Side-chain replacements in a minibinder against glutathione transferase

The target is a glutathione transferase from Chlorophyta.

Target sequence: MAPKIVYFPVRGRAEVMKLAIAYGGEDFELELVNYEDMKKDTDAYKFGQCPRLIDGDVDMVQSNAICRYLARKYGLYGKSDAETNAVDEILEGVESLRTKYLTLVYQDKLADEPKAAYWKTHCDPESAAARNGGAHLAYLSRLLKRNSAGGGKALVGSDVTMADLQVFDIVDLHARIFGDELKAAYPDLIAFHEHIAGLPGIKEYLASPKRVAAVNGNNLG

Starting binder sequence: GEKKKFTEKEAFGIILNIIQEMGYPQDKKKLKALQQIAKEAAEKEIELSHGDIFDIVRKTYNS

Predicted complex (target, then binder):
Amino acid sequence: MAPKIVYFPVRGRAEVMKLAIAYGGEDFELELVNYEDMKKDTDAYKFGQCPRLIDGDVDMVQSNAICRYLARKYGLYGKSDAETNAVDEILEGVESLRTKYLTLVYQDKLADEPKAAYWKTHCDPESAAARNGGAHLAYLSRLLKRNSAGGGKALVGSDVTMADLQVFDIVDLHARIFGDELKAAYPDLIAFHEHIAGLPGIKEYLASPKRVAAVNGNNLG
Amino acid sequence: GEKKKFTEKEAFGIILNIIQEMGYPQDKKKLKALQQIAKEAAEKEIELSHGDIFDIVRKTYNS
Repeated sequence: MAPKIVYFPVRGRAEVMKLAIAYGGEDFELELVNYEDMKKDTDAYKFGQCPRLIDGDVDMVQSNAICRYLARKYGLYGKSDAETNAVDEILEGVESLRTKYLTLVYQDKLADEPKAAYWKTHCDPESAAARNGGAHLAYLSRLLKRNSAGGGKALVGSDVTMADLQVFDIVDLHARIFGDELKAAYPDLIAFHEHIAGLPGIKEYLASPKRVAAVNGNNLG
Repeated sequence: GEKKKFTEKEAFGIILNIIQEMGYPQDKKKLKALQQIAKEAAEKEIELSHGDIFDIVRKTYNS
């Protein structure tokens, strides 16, 4: 039985789990959330929000918890405790940047001044506001480079993990809004993104009409 | 943004996404009004962009 994702008609917080299912060689069903259910069914919507995943006996909410479940299901969670810990660190690091990205898109509407400030603070490798020699994208680039076993193609170990899918998605979101500026600053992250985009399952999903066109609900980004 | 005809479910789904990402409270009266707007837009085949929907939500929560 194919996993079912209950969500809004946007990529949003459901995109990484779709990438994981596609990489795992499965199809998925999309269902638009029923508002009355989300409001009233506290057993199903424990935190009052979607996305929700239904996969056989598994029925859960919270997008990052869902991604961790899928990482276990498809073997995308590292081959040792150390690798598993590294996957979790990166998932949390990506989440930190995603919340900032969502503020820029929704609250700030990608206006020029907030967008330039966002780059300076969170993206620019020479950001003076950052500690430990970087900004969020610089941290991800550094982790990619330091993982010699991955050869620039994996964040953790030598195999694909959920960390790679999360970093692929966050790089994809930033490439859409920063374009050539991102490519100039982080050619390694762009090359990594192209590598993940070409993986079996993912390549087909990215080209599929099943991929929701709207990235965000306001269609910015 | 490109305008198109949304079904009520699609338009209200976009509305709910915006409310969630903006961190707006799930105010029962505001949500009923927004659902009615989505329903009427679908019934009358009104073309909207995602930006139009976003502005409707923001106006509802800032009024």

Every structure and binding effect described here is computed, and none is measured.

Q: The starting design is our first incumbent. Its Asn17, in the first helix, rests against target Phe8 and Val10 and hydrogen-bonds to Tyr106 and the Gly217 backbone. What happens with tryptophan in place of Asn17?

A: The variant is predicted to bind worse, and its position on the target is uncertain. A bulky indole probably cannot reproduce the hydrogen bonds of the small amide.

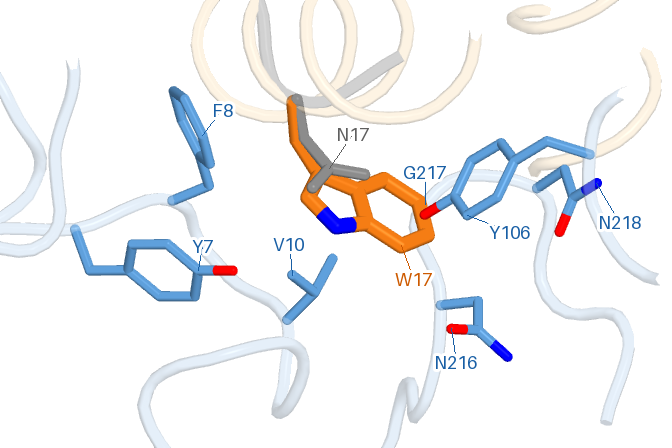
Tryptophan in place of Asn17, overlaid on the incumbent's pose near target Phe8, Val10, Tyr106 and Gly217, with the old side chain gray, the new one orange and target residues blue. Here and below, any dashes link polar atoms that lie close in one sampled model; some don't hold up in repeat predictions, and the text doesn't count them.

Q: In the binder's third helix, Phe54 lies against target Lys109 and Asn218. How does glutamine in place of Phe54 fare?

A: It underperforms badly in silico, and no reliable bound arrangement emerges. The flat ring likely supplies a packing surface that a flexible, polar side chain cannot.

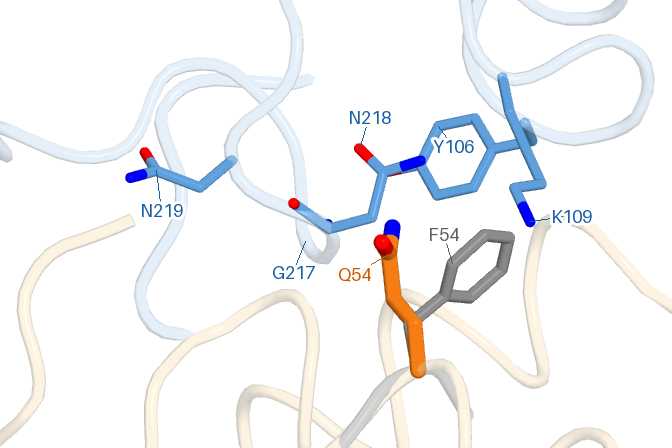
Glutamine in place of Phe54, overlaid on the incumbent's pose near target Lys109 and Asn218.

Q: Binder His50 meets target Ala214, Asn218 and Asn219, beside the patch under Phe54. What about tyrosine in place of His50 together with threonine in place of Phe54?

A: The pair is predicted to bind far worse, with no dependable placement. Tyrosine may crowd the target loop while threonine leaves a gap, but their effects cannot be separated.

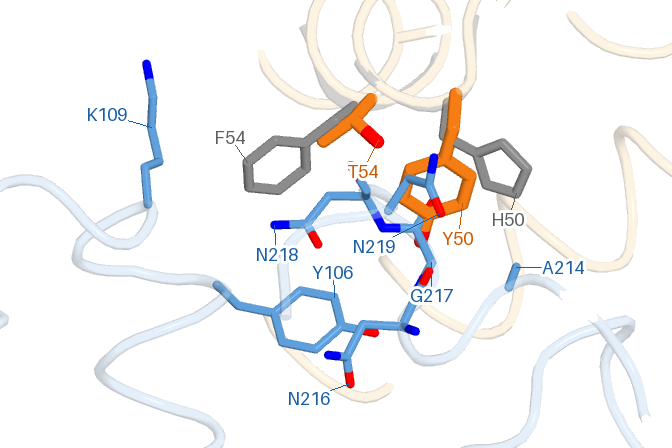
Tyrosine in place of His50 and threonine in place of Phe54, overlaid on the incumbent's pose near target Lys109, Ala214 and Asn218.

Q: Those same binder residues both touch target Asn218. What follows from isoleucine in place of His50 and histidine in place of Phe54?

A: This variant underperforms by a wide margin in silico, and its contacts are uncertain. Histidine keeps a ring at position 54, though a smaller, more polar one; either that or the loss of His50 could be responsible.

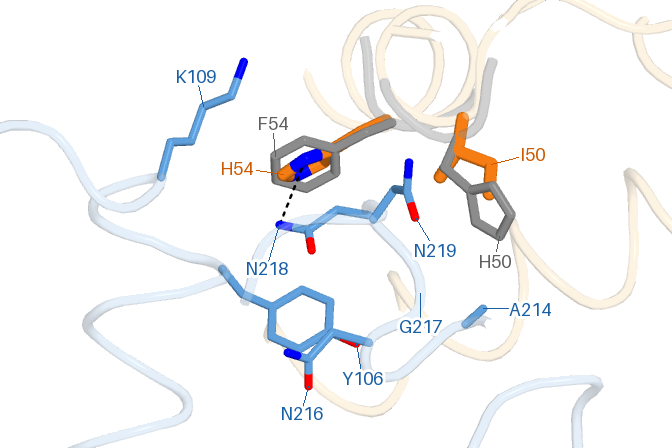
Isoleucine in place of His50 and histidine in place of Phe54, with target Lys109, Ala214, Asn218 and Asn219.

Q: Leu31, in the binder's second helix, leans on target Tyr35. What does isoleucine in place of Leu31 do?

A: It is predicted to bind better, so Ile31 is carried forward in a new incumbent. The partner is still Tyr35, and the contacts alone do not explain the gain. Branching nearer the backbone may fit the aromatic ring more snugly.

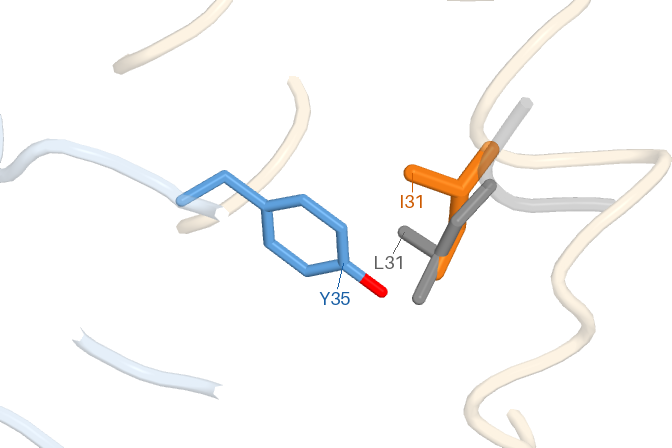
Isoleucine in place of Leu31, with target Tyr35.

Q: Glu21, in the binder's first helix, lies against target Tyr106 and has a hydrogen bond to Gln107 that involves backbone atoms. How does isoleucine in place of Glu21 compare?

A: In silico it underperforms severely, leaving the binding geometry unresolved. A tyrosine neighbour does not guarantee that a hydrophobic residue will suit; glutamate's reach or polarity may be needed here.

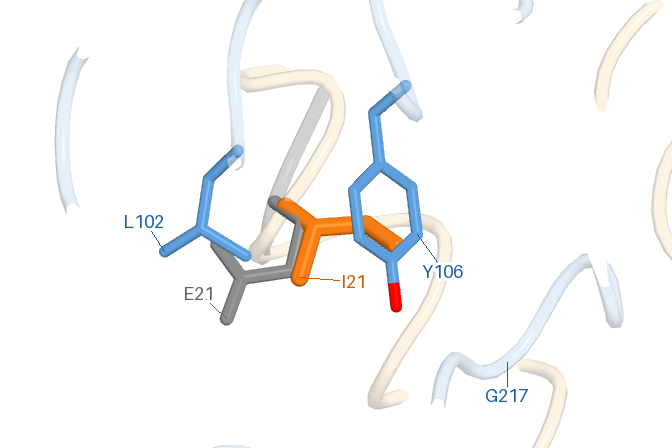
Isoleucine in place of Glu21, overlaid on the incumbent's pose near target Leu102 and Tyr106.

Q: Glu10, also in the binder's first helix, only grazes target Pro9 and Leu32. What would you expect from proline in place of Glu10?

A: The design is predicted to bind far worse and cannot be placed with confidence. Proline lacks the backbone hydrogen that helical bonding uses, so the cost probably comes from disturbing the helix that carries much of the interface.

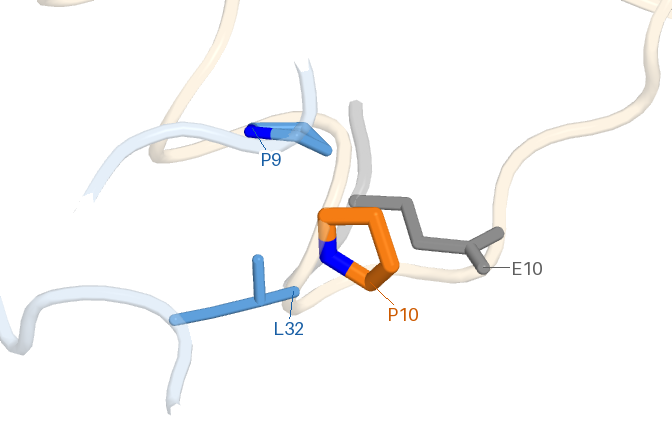
Proline in place of Glu10, overlaid on the incumbent's pose near target Pro9 and Leu32.

Q: Binder Gly13, in the first helix, brushes target Phe8 and Pro9, while binder His50 meets Ala214, Asn218 and Asn219. What comes of leucine in place of Gly13 with asparagine in place of His50?

A: Together they underperform heavily in silico, without a trustworthy model of the complex. There may be no room for leucine where glycine sat, and asparagine may cover the loop less well than histidine. Neither replacement is tested alone.

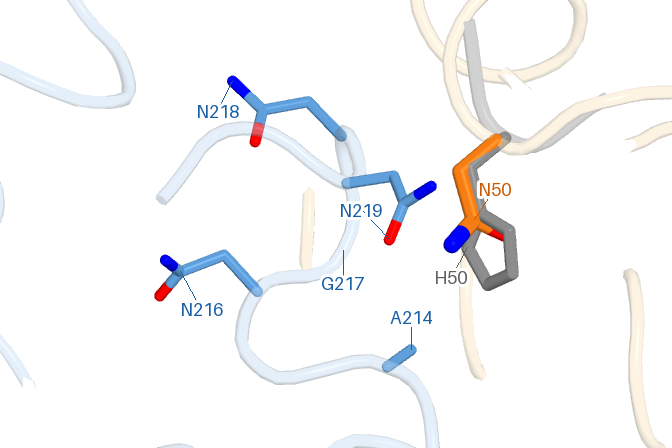
Asparagine in place of His50, overlaid on the incumbent's pose near target Ala214, Asn218 and Asn219.

Q: In the binder's second helix, Lys28 sits near target Lys39, another positive charge. What is the effect of aspartate in place of Lys28?

A: It outperforms the incumbent in silico, and Asp28 is kept along with Ile31. The aspartate forms a salt bridge with target Lys39 and a hydrogen bond to Tyr35. Turning repulsion into attraction apparently outweighs the like charges that now lie close: binder Asp28 with target Glu36, and binder Lys32 with target Lys39.

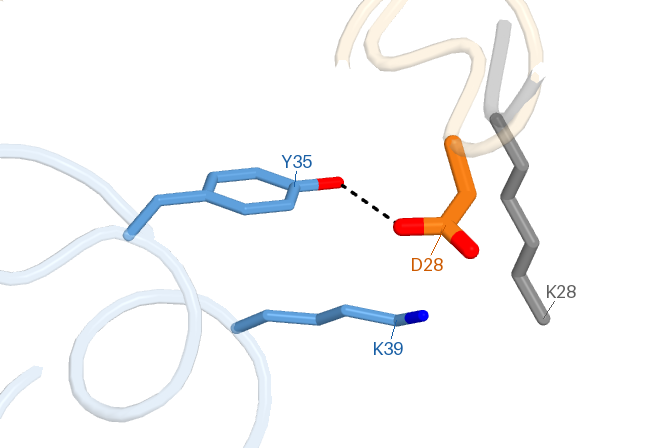
Aspartate in place of Lys28, with target Tyr35 and Lys39.

Q: Along the binder's first helix, Ile14 touches target Pro9 and Gly217, and Leu16 touches target Phe8 and Tyr35. What about threonine in place of Ile14 plus valine in place of Leu16?

A: This combination is predicted to bind much worse. Val16 keeps its partners, but Thr14 loses Pro9. Binder Asn17 loses target Val10 and its bond to Gly217, and binder Gln20 leaves target Gln49, although binder Gln26 gains a hydrogen bond to Tyr35. The smaller side chains may jointly change how the helix sits.

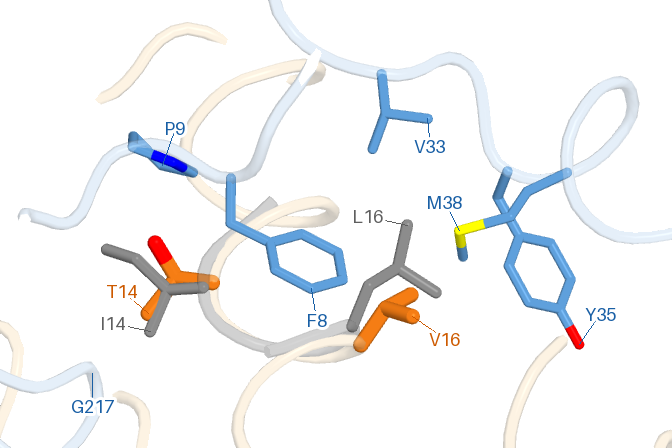
Threonine in place of Ile14 and valine in place of Leu16, with target Phe8, Pro9, Tyr35 and Gly217.

Q: The incumbent's Phe54 nestles among target Tyr106, Lys109 and Asn218. How does a trial of arginine in place of Phe54 turn out?

A: Arginine underperforms greatly in silico. It touches Asn218 and hydrogen-bonds to its backbone, but gives up Tyr106 and Lys109. Binder His50 also trades packing against target Ala214 and Asn218 for a bond to the Gly217 backbone. As with glutamine, polar groups seem a poor substitute for the ring, and Lys109 may repel the added charge.

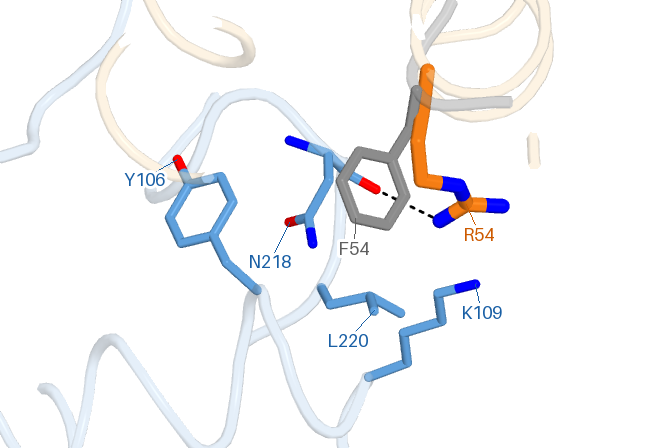
Arginine in place of Phe54, with target Tyr106, Lys109 and Asn218.

Q: Ile18, in the binder's first helix, rests on target Gly217, and Gly51, in its third, just reaches target Asn218. What happens with aspartate in place of Ile18 and leucine in place of Gly51?

A: The variant is predicted to bind better, and both replacements join the incumbent. Asp18 still meets Gly217, Leu51 reaches target Leu220, and binder Asp55 gains a salt bridge with target Lys109, while binder Asn17 loses its bond to the Gly217 backbone. The new hydrophobic contact and charge pair plausibly help, but neither replacement can take the credit alone.

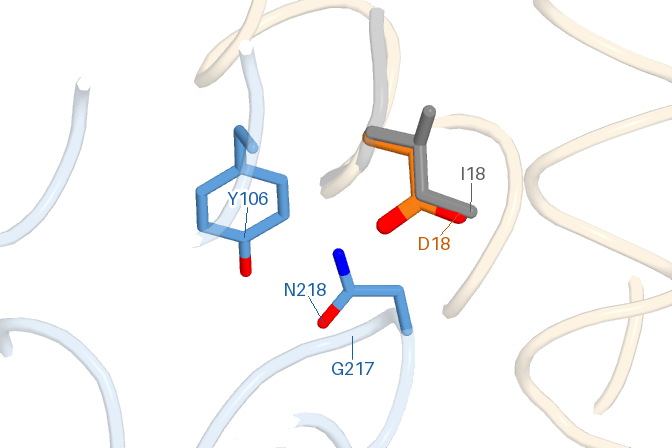
Aspartate in place of Ile18, with target Tyr106, Gly217 and Asn218.

Q: Binder Ile14 now lies against target Gly217. What does alanine in place of Ile14 do?

A: It is predicted to bind far worse. Ala14 only skims target Pro9, and binder His50 switches from packing against Gly217 to hydrogen-bonding with its backbone. A methyl group probably leaves too much space unfilled, a reading that also fits the trial containing Thr14.

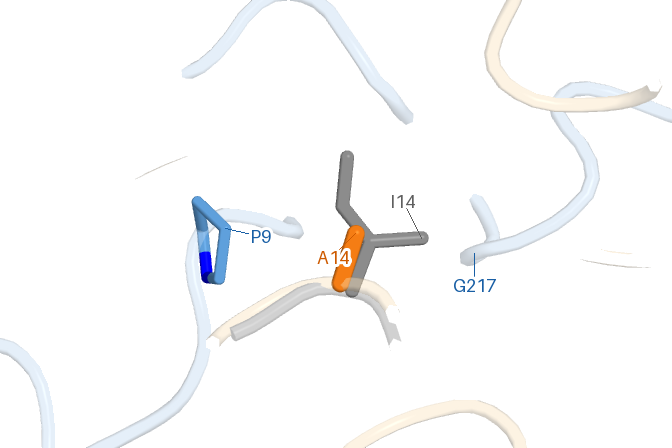
Alanine in place of Ile14, with target Pro9 and Gly217.

Q: Early in the binder's first helix, Lys9 makes glancing contact with target Leu32. What about alanine in place of Lys9?

A: Predicted binding is essentially unchanged, and the incumbent keeps Lys9. Alanine touches Leu32 just as lightly, suggesting that lysine's length and charge contribute little here.

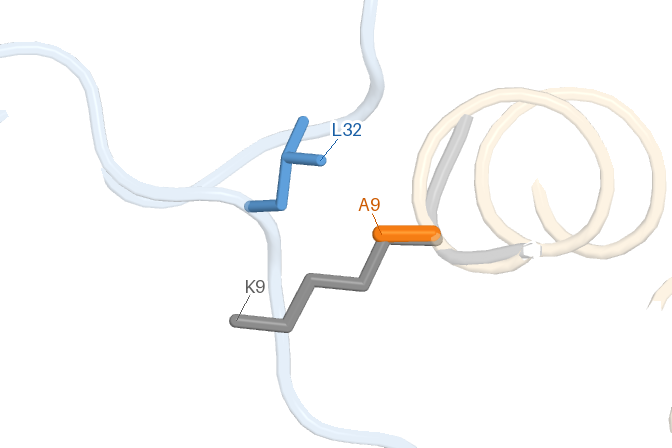
Alanine in place of Lys9, with target Leu32.

Q: Binder Leu16 sits against the rings of target Phe8 and Tyr35. How does proline in place of Leu16 fare?

A: In silico the variant underperforms by a large margin. Pro16 touches the same rings, but binder Phe12 loses contact with Tyr35 and binder Asp28 loses its hydrogen bond to it. Binder Ile14 and Arg58 gain packing with target Pro9 and Lys109, respectively. Proline likely distorts the helix and loosens the grip around Tyr35.

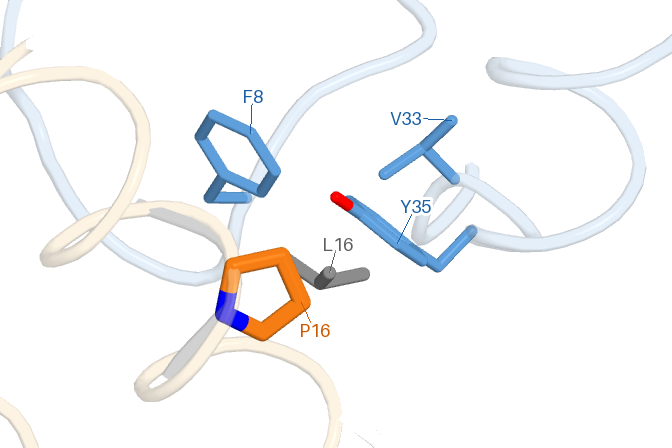
Proline in place of Leu16, with target Phe8, Val33 and Tyr35.

Q: Binder Glu21 still lies against target Tyr106. What follows from alanine in place of Glu21?

A: The design is predicted to bind much worse. Ala21 has no consistent partner, and binder Ile14 loses target Gly217. The like-charge pairings of binder Asp28 and Lys32 also disappear, which may signal a wider shift. Taken with the isoleucine result, this suggests that position 21 needs a long or polar side chain.

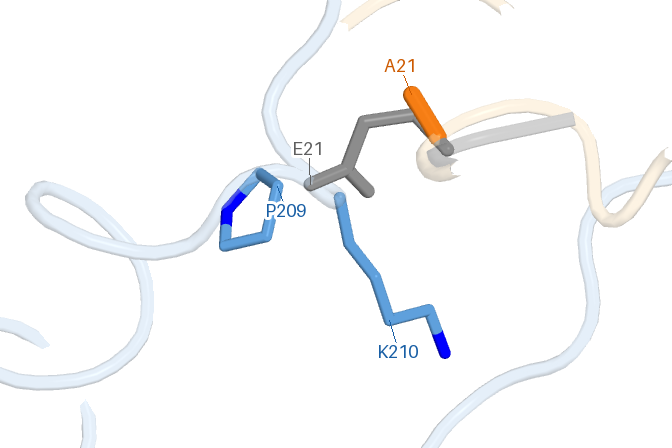
Alanine in place of Glu21, with the incumbent overlaid on the variant's pose and target Pro209 and Lys210 drawn.

Q: Binder Asp18 meets target Gly217, and binder Leu51 meets target Leu220. What would you expect from arginine in place of Asp18 and arginine in place of Leu51?

A: The pair underperforms sharply in silico. Arg18 finds no stable contact, and Arg51 merely brushes target Asn218 and Leu220. Target Lys109 loses both the Asp55 salt bridge and the Phe54 contact, and binder Asn17 loses target Val10. Binder Ile14 and Phe54 pick up target Pro9 and Gly217, respectively. Added positive charge near Lys109 may be to blame, though the replacements are not separated.

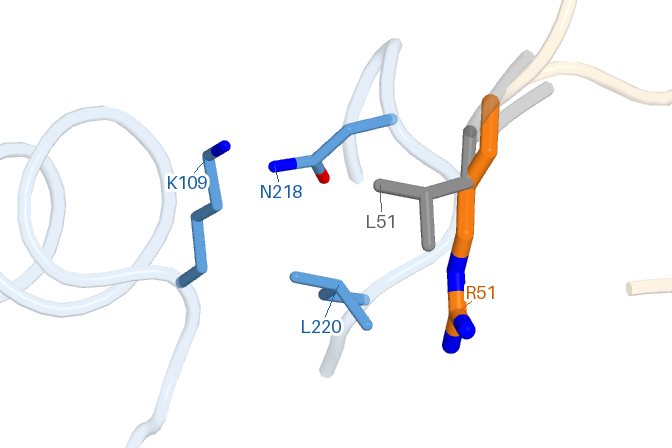
Arginine in place of Leu51, with target Lys109, Asn218 and Leu220.

Q: Binder Asp28 pairs with target Lys39, hydrogen-bonds to Tyr35 and lies near Glu36. What is the effect of phenylalanine in place of Asp28?

A: The variant is predicted to bind far worse, with no credible bound position. Phenylalanine can supply neither the salt bridge nor the hydrogen bond. Since aspartate also outperforms lysine in silico, negative charge seems to be what suits this spot.

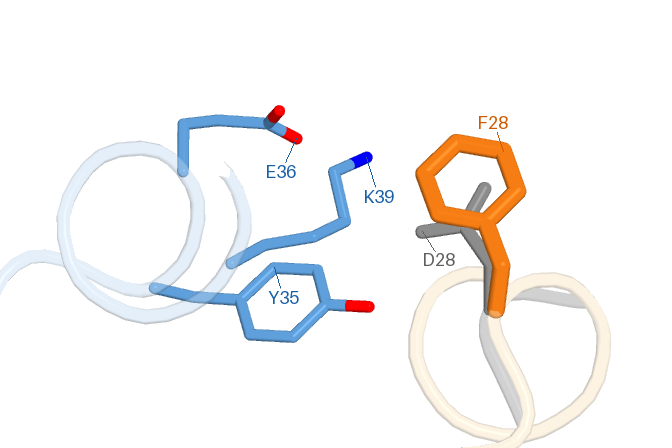
Phenylalanine in place of Asp28, overlaid on the incumbent's pose near target Tyr35, Glu36 and Lys39.

The best design overall has aspartate in place of Ile18, aspartate in place of Lys28, isoleucine in place of Leu31 and leucine in place of Gly51. It is predicted to bind far better than the start, and its interface is modelled with confidence.

Final binder sequence: GEKKKFTEKEAFGIILNDIQEMGYPQDDKKIKALQQIAKEAAEKEIELSHLDIFDIVRKTYNS

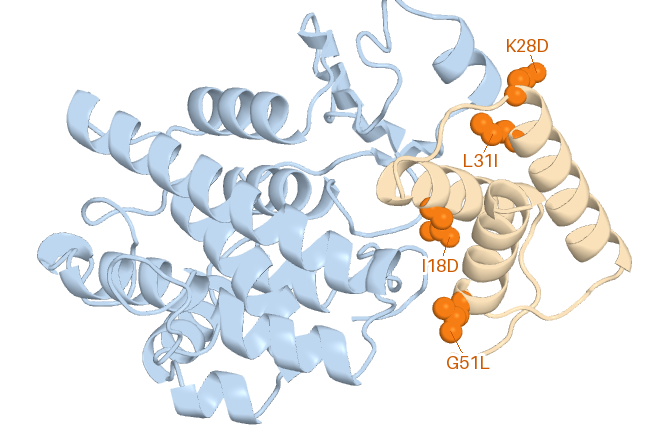
The whole final complex, with the target pale blue, the binder pale orange and its changed side chains Asp18, Asp28, Ile31 and Leu51 as orange spheres.

So what does this target want from a binder? The predictions favor an unbroken first helix, with large hydrophobic side chains at position 14, against target Gly217, and probably at position 16, against target Phe8 and Tyr35. Beside target Tyr106 they prefer the binder's polar Asn17 and Glu21 to the nonpolar alternatives tried.

In the second helix, they favor isoleucine at position 31 against target Tyr35 and aspartate at position 28 facing target Lys39. In the third, they favor phenylalanine at position 54 among target Tyr106, Lys109 and Asn218. Binder His50 along the Ala214 to Asn219 loop and binder Leu51 against target Leu220 are supported only by paired replacements, as are Gly13 and Asp18 in the first helix.

The predictions argue against proline within the first helix, shrinking binder Ile14 or Glu21, exchanging binder Phe54 for a polar side chain, and bringing more positive charge toward target Lys39 or, less certainly, Lys109.